Changing a nanobody at its interface with a halobacterial DUF952 protein

The target was a DUF952 domain-containing protein from Halobacteria, possibly a single domain of it: MAYIAHILAPADWETFEQTEEYRPASLDEQGFVHCSKLGQIVVVADVAHAHRDEWVLLLLDESRLEAPVRYETNEDGGSSFPHVYGPLTLDAVVDSFDFERDQTGFRLPEGLLNYESVR

The starting binder was a nanobody (VHH): EVQLQASGGGLVQAGGSLRLSCAASGSILRLYETAWYRQSPGKERELVAKSYLGRPTYADSVKGRFTISNDAAKNTVDLQMNSLKPEDTAVYYCNAFVTSYRGGRFIEEDVWGQGTQVTVSS

Modelled complex:
């Protein structure tokens, strides 16, 4: 069982909960949804999500996604990231967390450790 | 470039304690998975303790005696070693799978510290 994560604005999560499907701009523009491995979350947030202090972190079960997942690099010499080639569906969401930045940056939500122990 | 520096080794009597420390230095980084390994002369390097996102696991030979812990504020991982035995004598190495951002890209890399000698006399 592999867990991956996605960071989104609270308003987008609210819409996703209601419609049960999530189609961010990257899906139309690049063909996939950007996700992270669990160890990549905080660095990605500190680099790319620091313009806001309040986000939602979704924990996804990769095996429940209908769309293909590919682990791809965006840059020569860079890390690979899970890219989901299709919309996210609500049944793939295992949990959601408030994901907030303070003066020292982002931290993993404490509740995420519960899923570490399921492995 | 991310570097790990291990310290805290030394000579100790059987039954004694030592605390090893490993510090990560570099740009924007987080430790993805951290571990302590050890190597005795003529043997292969073996895993002693590992921490994945805060969940520890231990080799059977050290369970109940050793504790791995992290200090997120300092980017350190420590190994508290109690009830030491002569068979714990080895060079101890810290290891981390580090996620960092540098040069406009995200880098994941397996990084090793230099060894620190632990000698347990009978």
């Amino acid at each position: 069982m592999a867990y991956i994560a996605h960071i989104l604005a609270p308003a987008d999560w609210e819409t996703f909960e209601q419609t049960e499907e999530y189609r961010p701009a990257s899906l139309d523009e690049q063909g996939f949804v950007h996700c992270s491995k669990l160890g990549q979350i905080v660095v990605v947030a500190d680099v790319a999500h620091a313009h806001r202090d309040e986000w939602v972190l979704l924990l996804l079960d990769e095996s429940r996604l209908e769309a293909p997942v590919r682990y791809e690099t965006n840059e020569d010499g860079g890390s690979s990231f899970p890219h989901v080639y299709g919309p996210l569906t609500l049944d793939a969401v295992v949990d959601s967390f408030d994901f907030e930045r303070d003066q020292t940056g982002f931290r993993l939500p404490e509740g995420l450790l519960n899923y570490e122990s399921v492995r | 470039e991310v570097q790990l520096q291990a310290s805290g080794g030394g000579l100790v009597q059987a039954g004694g304690s030592l605390r090893l420390s490993c510090a990560a230095s570099g740009s924007i980084l987080r430790l993805y998975e951290t571990a302590w390994y050890r190597q005795s002369p003529g043997k292969e390097r073996e895993l002693v303790a590992k921490s994945y996102l805060g969940r520890p696991t231990y080799a059977d030979s050290v369970k109940g005696r050793f504790t791995i812990s992290n200090d997120a504020a300092k980017n350190t991982v420590d190994l508290q070693m109690n009830s030491l035995k002569p068979e714990d004598t080895a060079v101890y190495y810290c290891n981390a799978f580090v996620t960092s951002y540098r040069g406009g890209r995200f880098i994941e890399e397996d990084v090793w510290g230099q060894g620190t000698q632990v000698t347990v006399s009978s």

Residues are numbered sequentially along each chain, without antibody numbering. The target site combined helical residues, including hydrophobic L38, V42, V43, V44 and V47, with strand residue F81 and loops containing K37, E75 to S79, L108 and Y115 to R119. All three of the binder's complementarity-determining regions (CDRs) met it. Every structure and binding outcome here is a computational estimate, and none was measured.

The first step, R30→V + E108→H, was predicted to destabilize the complex severely, leaving no reliable pose. In CDR1, R30 had lain against target V42 and V43 and formed a salt bridge with D46. In CDR3, E108 had paired with target K37 and hydrogen-bonded to Q40 and S79. Losing both salt bridges may have mattered, but the two effects could not be separated.

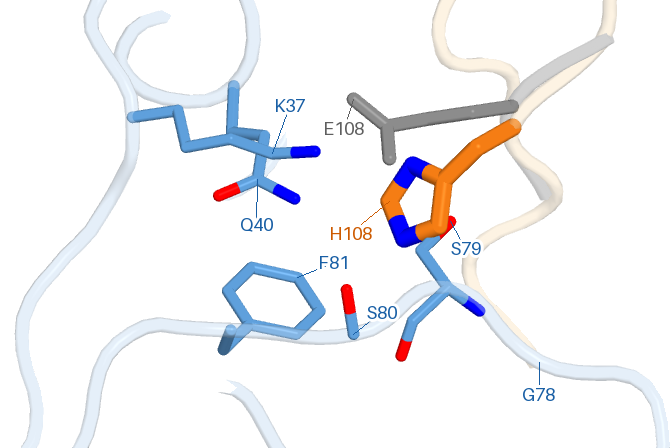
E108→H overlaid on the earlier pose near target K37, Q40 and S79, with the old side chain gray, the new one orange and target residues blue. These views use one predicted model apiece and draw its polar contacts as dashes; the text follows the consensus of the predictions, so the two can differ.

With T99→N + Y101→I in CDR3, the predicted effect was strongly negative, and the binder could not be placed with confidence. T99 had hydrogen-bonded to the backbone of target G39 and touched Q40 and V43, while Y101 had rested on V47. Either change could have been responsible.

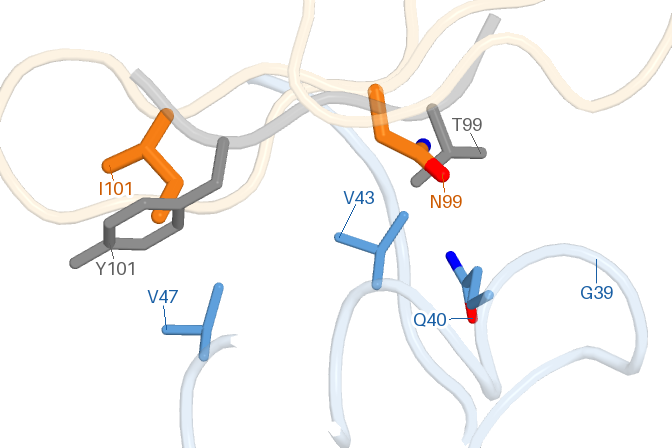
T99→N + Y101→I with target G39, Q40, V43 and V47.

After L29→V + S100→D, the modelled interface deteriorated sharply. L29 in CDR1 and S100 in CDR3 had only grazed target V43; valine lost that contact and aspartate kept it. Binder Y32 even gained packing against target V42 and L108, so the contacts did not explain the result.

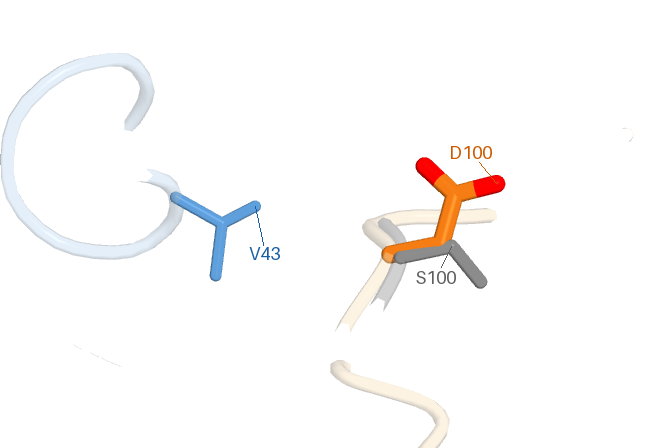
S100→D beside target V43.

R30→Y + L53→S was predicted to stabilize the complex, and became the best design so far. Y30 gave up the D46 salt bridge and lay against target V42 and L108, a hydrophobic surface suited to an aromatic ring. In CDR2, serine lost the leucine's packing on target L38 and E116 and only brushed L113. Elsewhere, binder E33 gained a salt bridge with target R119, F97 packed against that arginine, and Y52 hydrogen-bonded to the S117 backbone. Neither change could be credited alone.

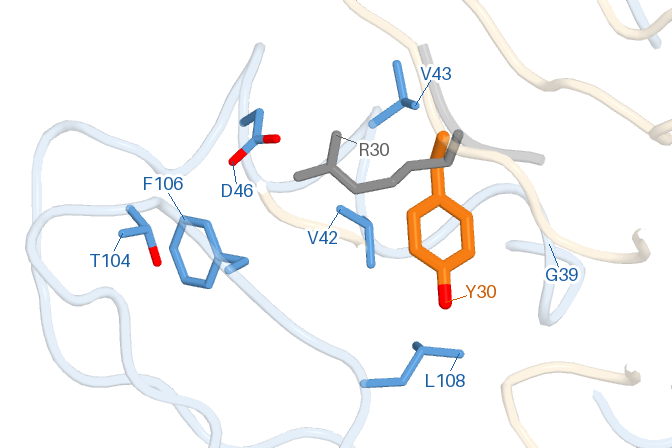
R30→Y among target G39, V42, V43, D46 and L108.

For I107→V + E108→D in CDR3, the predicted effect was strongly negative. The pose shifted, and binder Y30 left target V42 and L108. V107, replacing a marginal contact, gained a backbone hydrogen bond to target S79. D108 held S79 and bonded to the S80 backbone but lost K37 and Q40, perhaps because aspartate is shorter than glutamate.

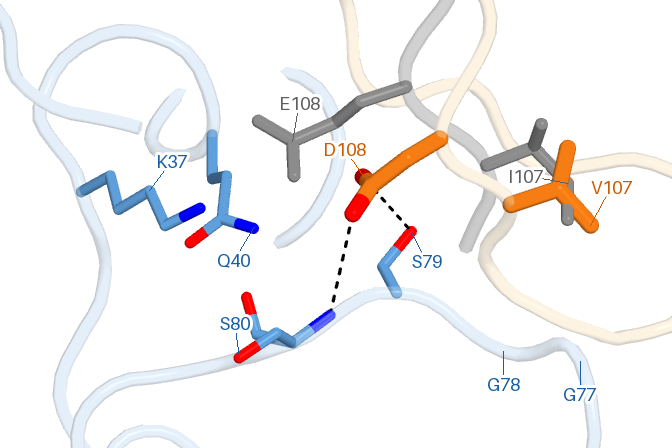
I107→V + E108→D near target K37, Q40, S79 and S80.

The modelled interface improved with S53→L + T99→N, and both changes were carried forward. The restored leucine packed against target L38 and L108, hydrophobic partners that serine had not engaged. N99 kept the hydrogen bond to the G39 backbone and traded V43 for polar Q40, while binder F97 lost R119 and Y52 its bond to S117. Asparagine was evidently acceptable here, casting suspicion on Y101→I in the second step.

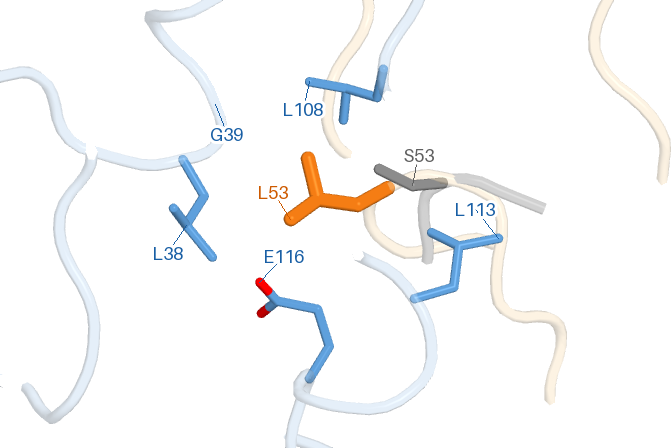
S53→L with target L38, G39, L108, L113 and E116.

F106→K in CDR3 was predicted to destabilize the complex greatly, and no dependable pose emerged. The phenylalanine had packed against target V43, V44, V47 and F81, with its backbone hydrogen-bonded to S79. Lysine probably could neither fill that hydrophobic space as a ring does nor bury its charge there.

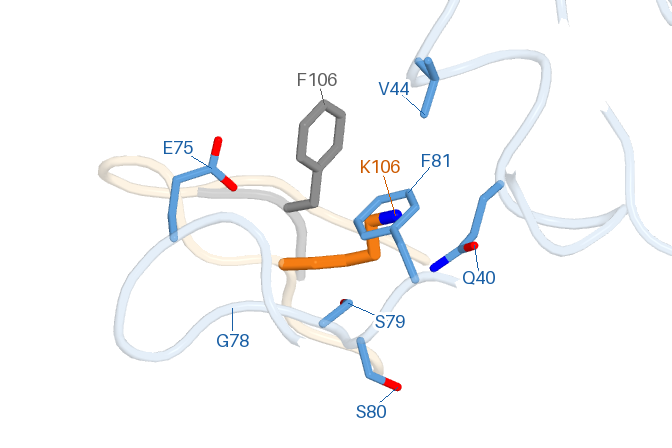
F106→K overlaid on the earlier pose near target V44, E75, S79 and F81.

L53→I + G104→D had a strongly negative predicted effect and left the pose uncertain. Branching nearer the backbone might have spoiled the fit of binder residue 53 against target L38 and L108. Alternatively, replacing CDR3 G104, which had skimmed target E75, could have constrained the loop or brought like charges together.

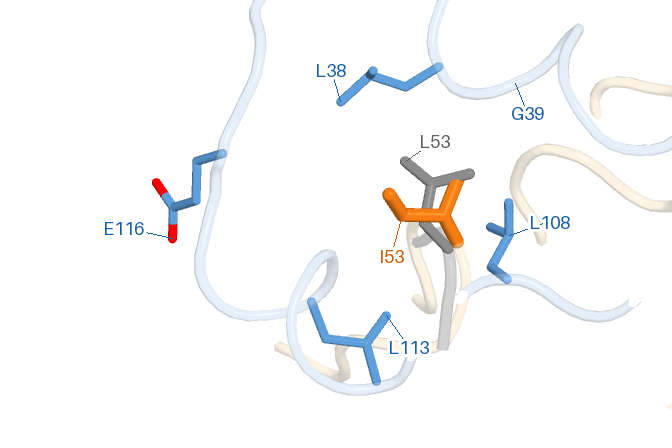
L53→I with target L38, G39, L108 and L113.

Under Y101→T, the modelled interface deteriorated so far that no trustworthy pose remained. This step isolated the tyrosine on target V47, and suggested that a small side chain could not replace its broad ring.

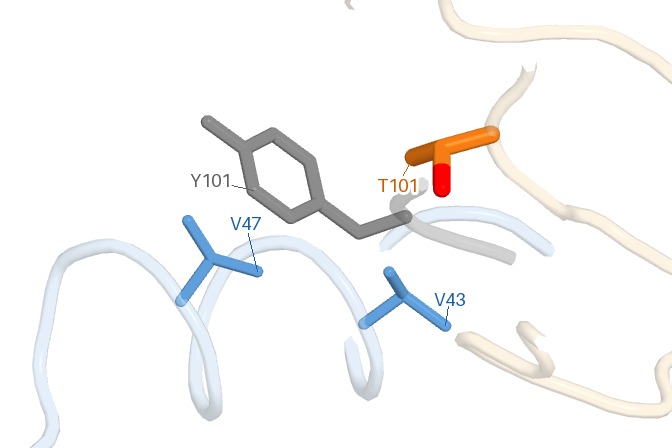
Y101→T overlaid on the earlier pose beside target V43 and V47.

Y101→E was also predicted to destabilize the complex severely, again without a reliable pose. Glutamate is longer than threonine but offers a charge to nonpolar target V47. Together with the isoleucine variant, these results pointed to a need for the ring, beyond length or hydrophobicity alone.

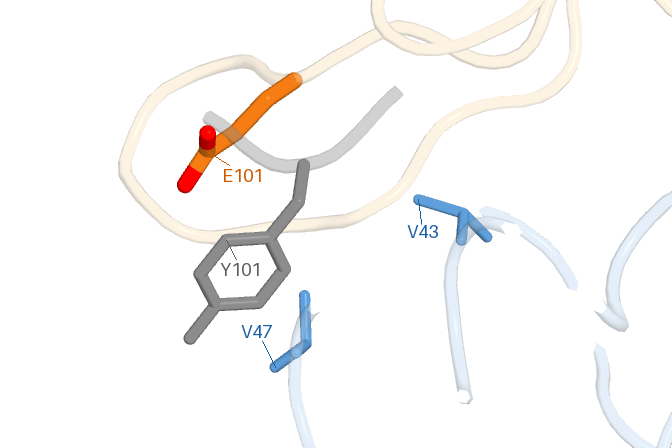
Y101→E beside target V43 and V47.

The predicted effect of Y52→F + P56→A in CDR2 was strongly negative. F52 packed on target S117, which tyrosine had scarcely reached, and neither residue at position 56 made steady contact. Binder I28 lost target V47, and framework A73 lost target T104. Removing the proline may have altered the loop, but the cause remained unclear.

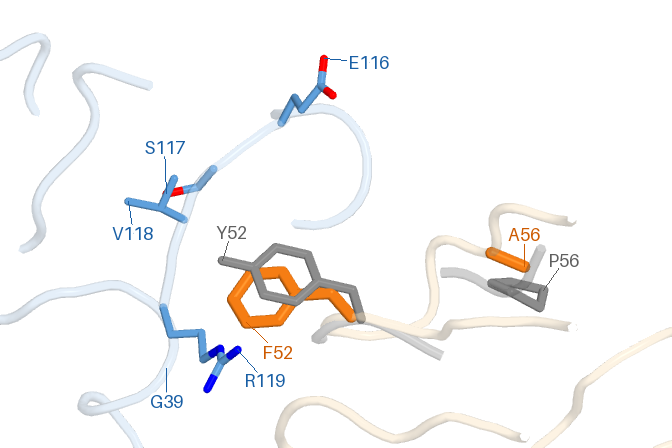
Y52→F + P56→A with target G39 and E116 to R119.

R55→L in CDR2 left the modelled interface essentially unchanged and was not retained. Faint contacts with target L113 and Y115 gave way to packing on S117, suggesting that the arginine's charge contributed little in this design.

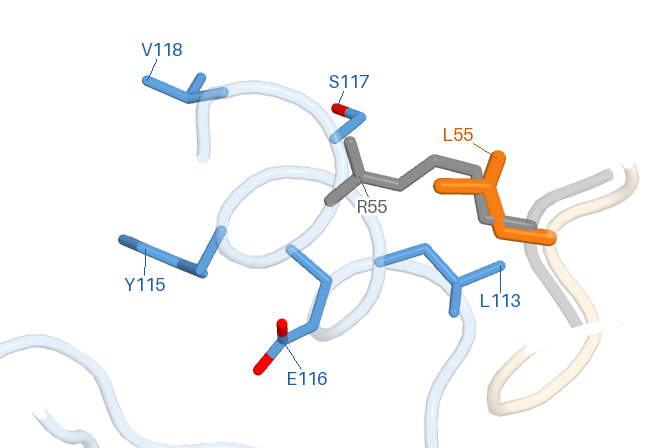
R55→L near target L113, Y115 and S117.

L29→G was predicted to destabilize the complex. Beyond the leucine's faint contact with target V43, the binder lost packing of I28 on V47, A73 on T104 and N99 on Q40, though R105 gained D76. Since the valine variant had also fared poorly, leucine may have helped to shape CDR1.

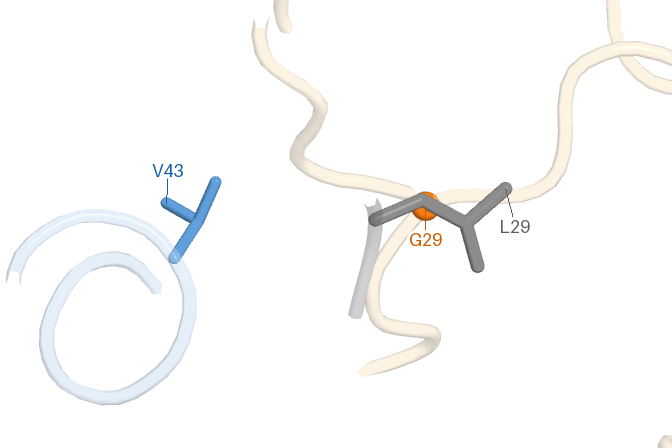
L29→G beside target V43.

For Y32→F in CDR1, the predicted effect was neutral, and tyrosine stayed. Both rings lay against target G39, so the hydroxyl appeared dispensable.

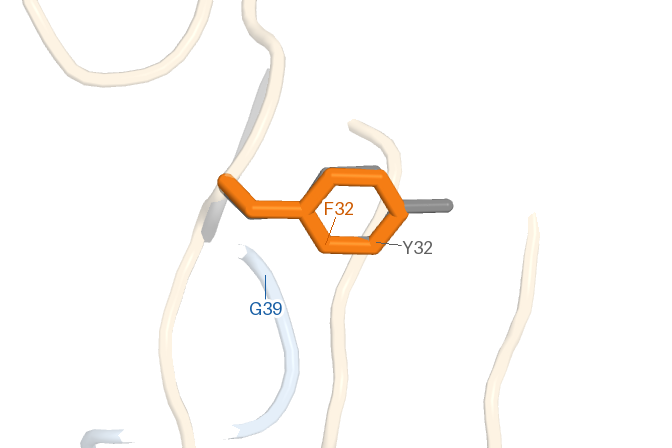
Y32→F beside target G39.

With I28→G + L53→H, the modelled interface deteriorated markedly. In CDR1, glycine gave up the isoleucine's packing on target V47 and only grazed V43. The more polar H53 kept target L108 but exchanged L38 for L113. Either loss of hydrophobic contact could have contributed.

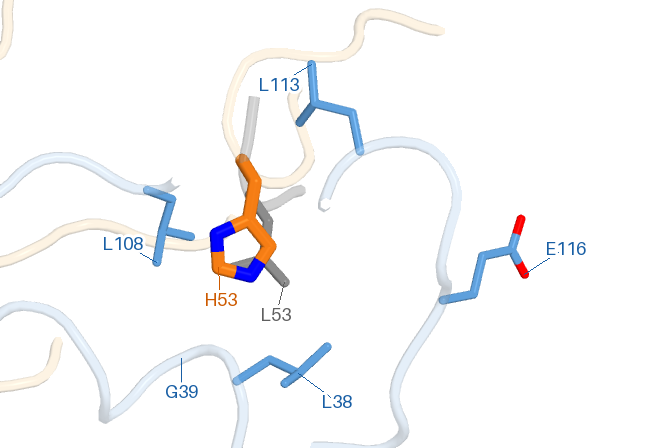
L53→H with target L38, G39, L108 and L113.

Y32→Q + Y101→S was predicted to destabilize the complex substantially. Q32 still packed on target G39, whereas S101 had no steady contact, and binder I28 also came away from target V47. Given the other changes at position 101, serine was the likelier cause.

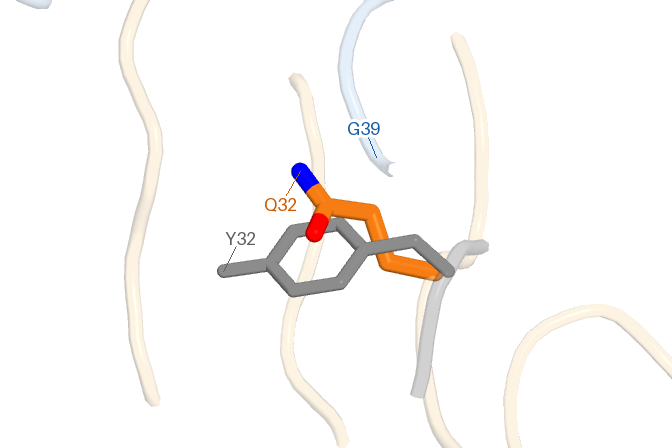
Y32→Q beside target G39.

The predicted effect of Y32→E was positive, and it became the best design so far. Glutamate kept target G39 and also reached R119. Binder Y30 gained packing on G39, F97 on R119 and E108 on S79. A negative charge near the arginine plausibly helped, although no salt bridge from E32 was identified.

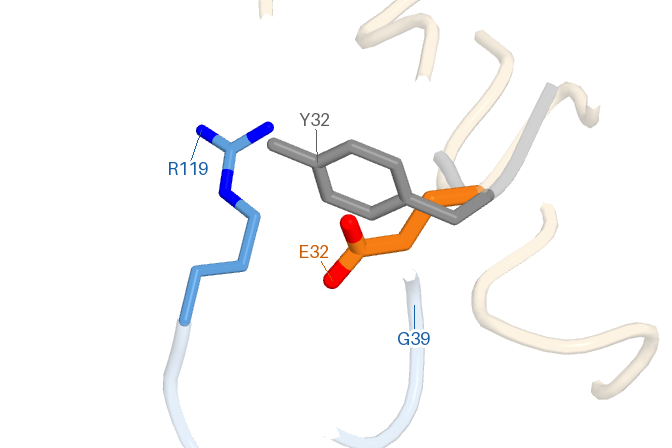
Y32→E with target G39 and R119.

After F106→K + E108→D, the modelled interface deteriorated drastically, with no credible pose. The changes removed the ring lying on target V43, V44, V47, E75 and F81 and shortened the partner of K37. Lysine alone had produced such an outcome earlier, so little could be learned about aspartate.

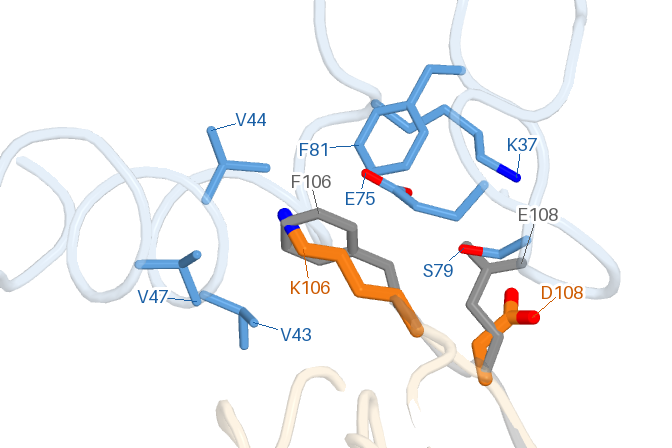
F106→K + E108→D overlaid on the earlier pose near target K37, V43, V44, V47 and F81.

The best design overall carried R30→Y + Y32→E + T99→N, had a confidently modelled interface, and was predicted to form a far more stable complex than the start: EVQLQASGGGLVQAGGSLRLSCAASGSILYLEETAWYRQSPGKERELVAKSYLGRPTYADSVKGRFTISNDAAKNTVDLQMNSLKPEDTAVYYCNAFVNSYRGGRFIEEDVWGQGTQVTVSS

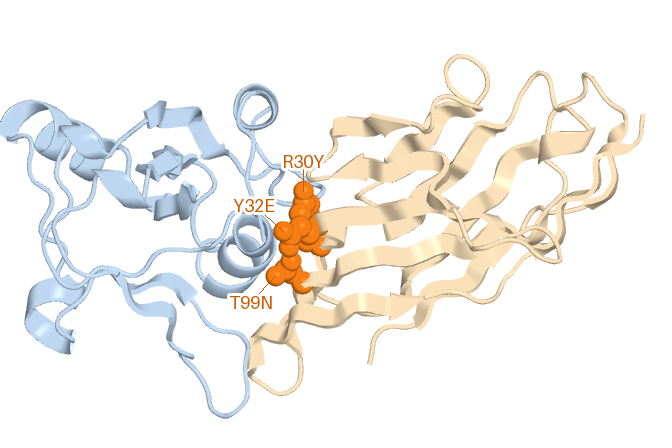
The whole final complex, with the target pale blue, the binder pale orange and side chains differing from the start as orange spheres.

The predictions favored a binder that covered the target's hydrophobic helical surface with aromatic rings. The clearest cases were binder F106, against V43, V44, V47 and F81, and Y101, against V47. Tyrosine at 30 on target V42 and L108, leucine at 53 on L38 and L108, and isoleucine at 28 on V47 extended this cover, though none was tested alone.

Around that core, the predictions favored acidic binder residues facing basic target ones: E32 and E33 near R119, and full-length glutamate at 108 for K37, although changes at 108 always came in pairs. Threonine or asparagine at 99 supplied a hydrogen bond to the G39 backbone, and position 55 tolerated leucine. The predictions argued against lysine at 106, small or charged residues at 101, and trimming L29, even though it hardly touched the target.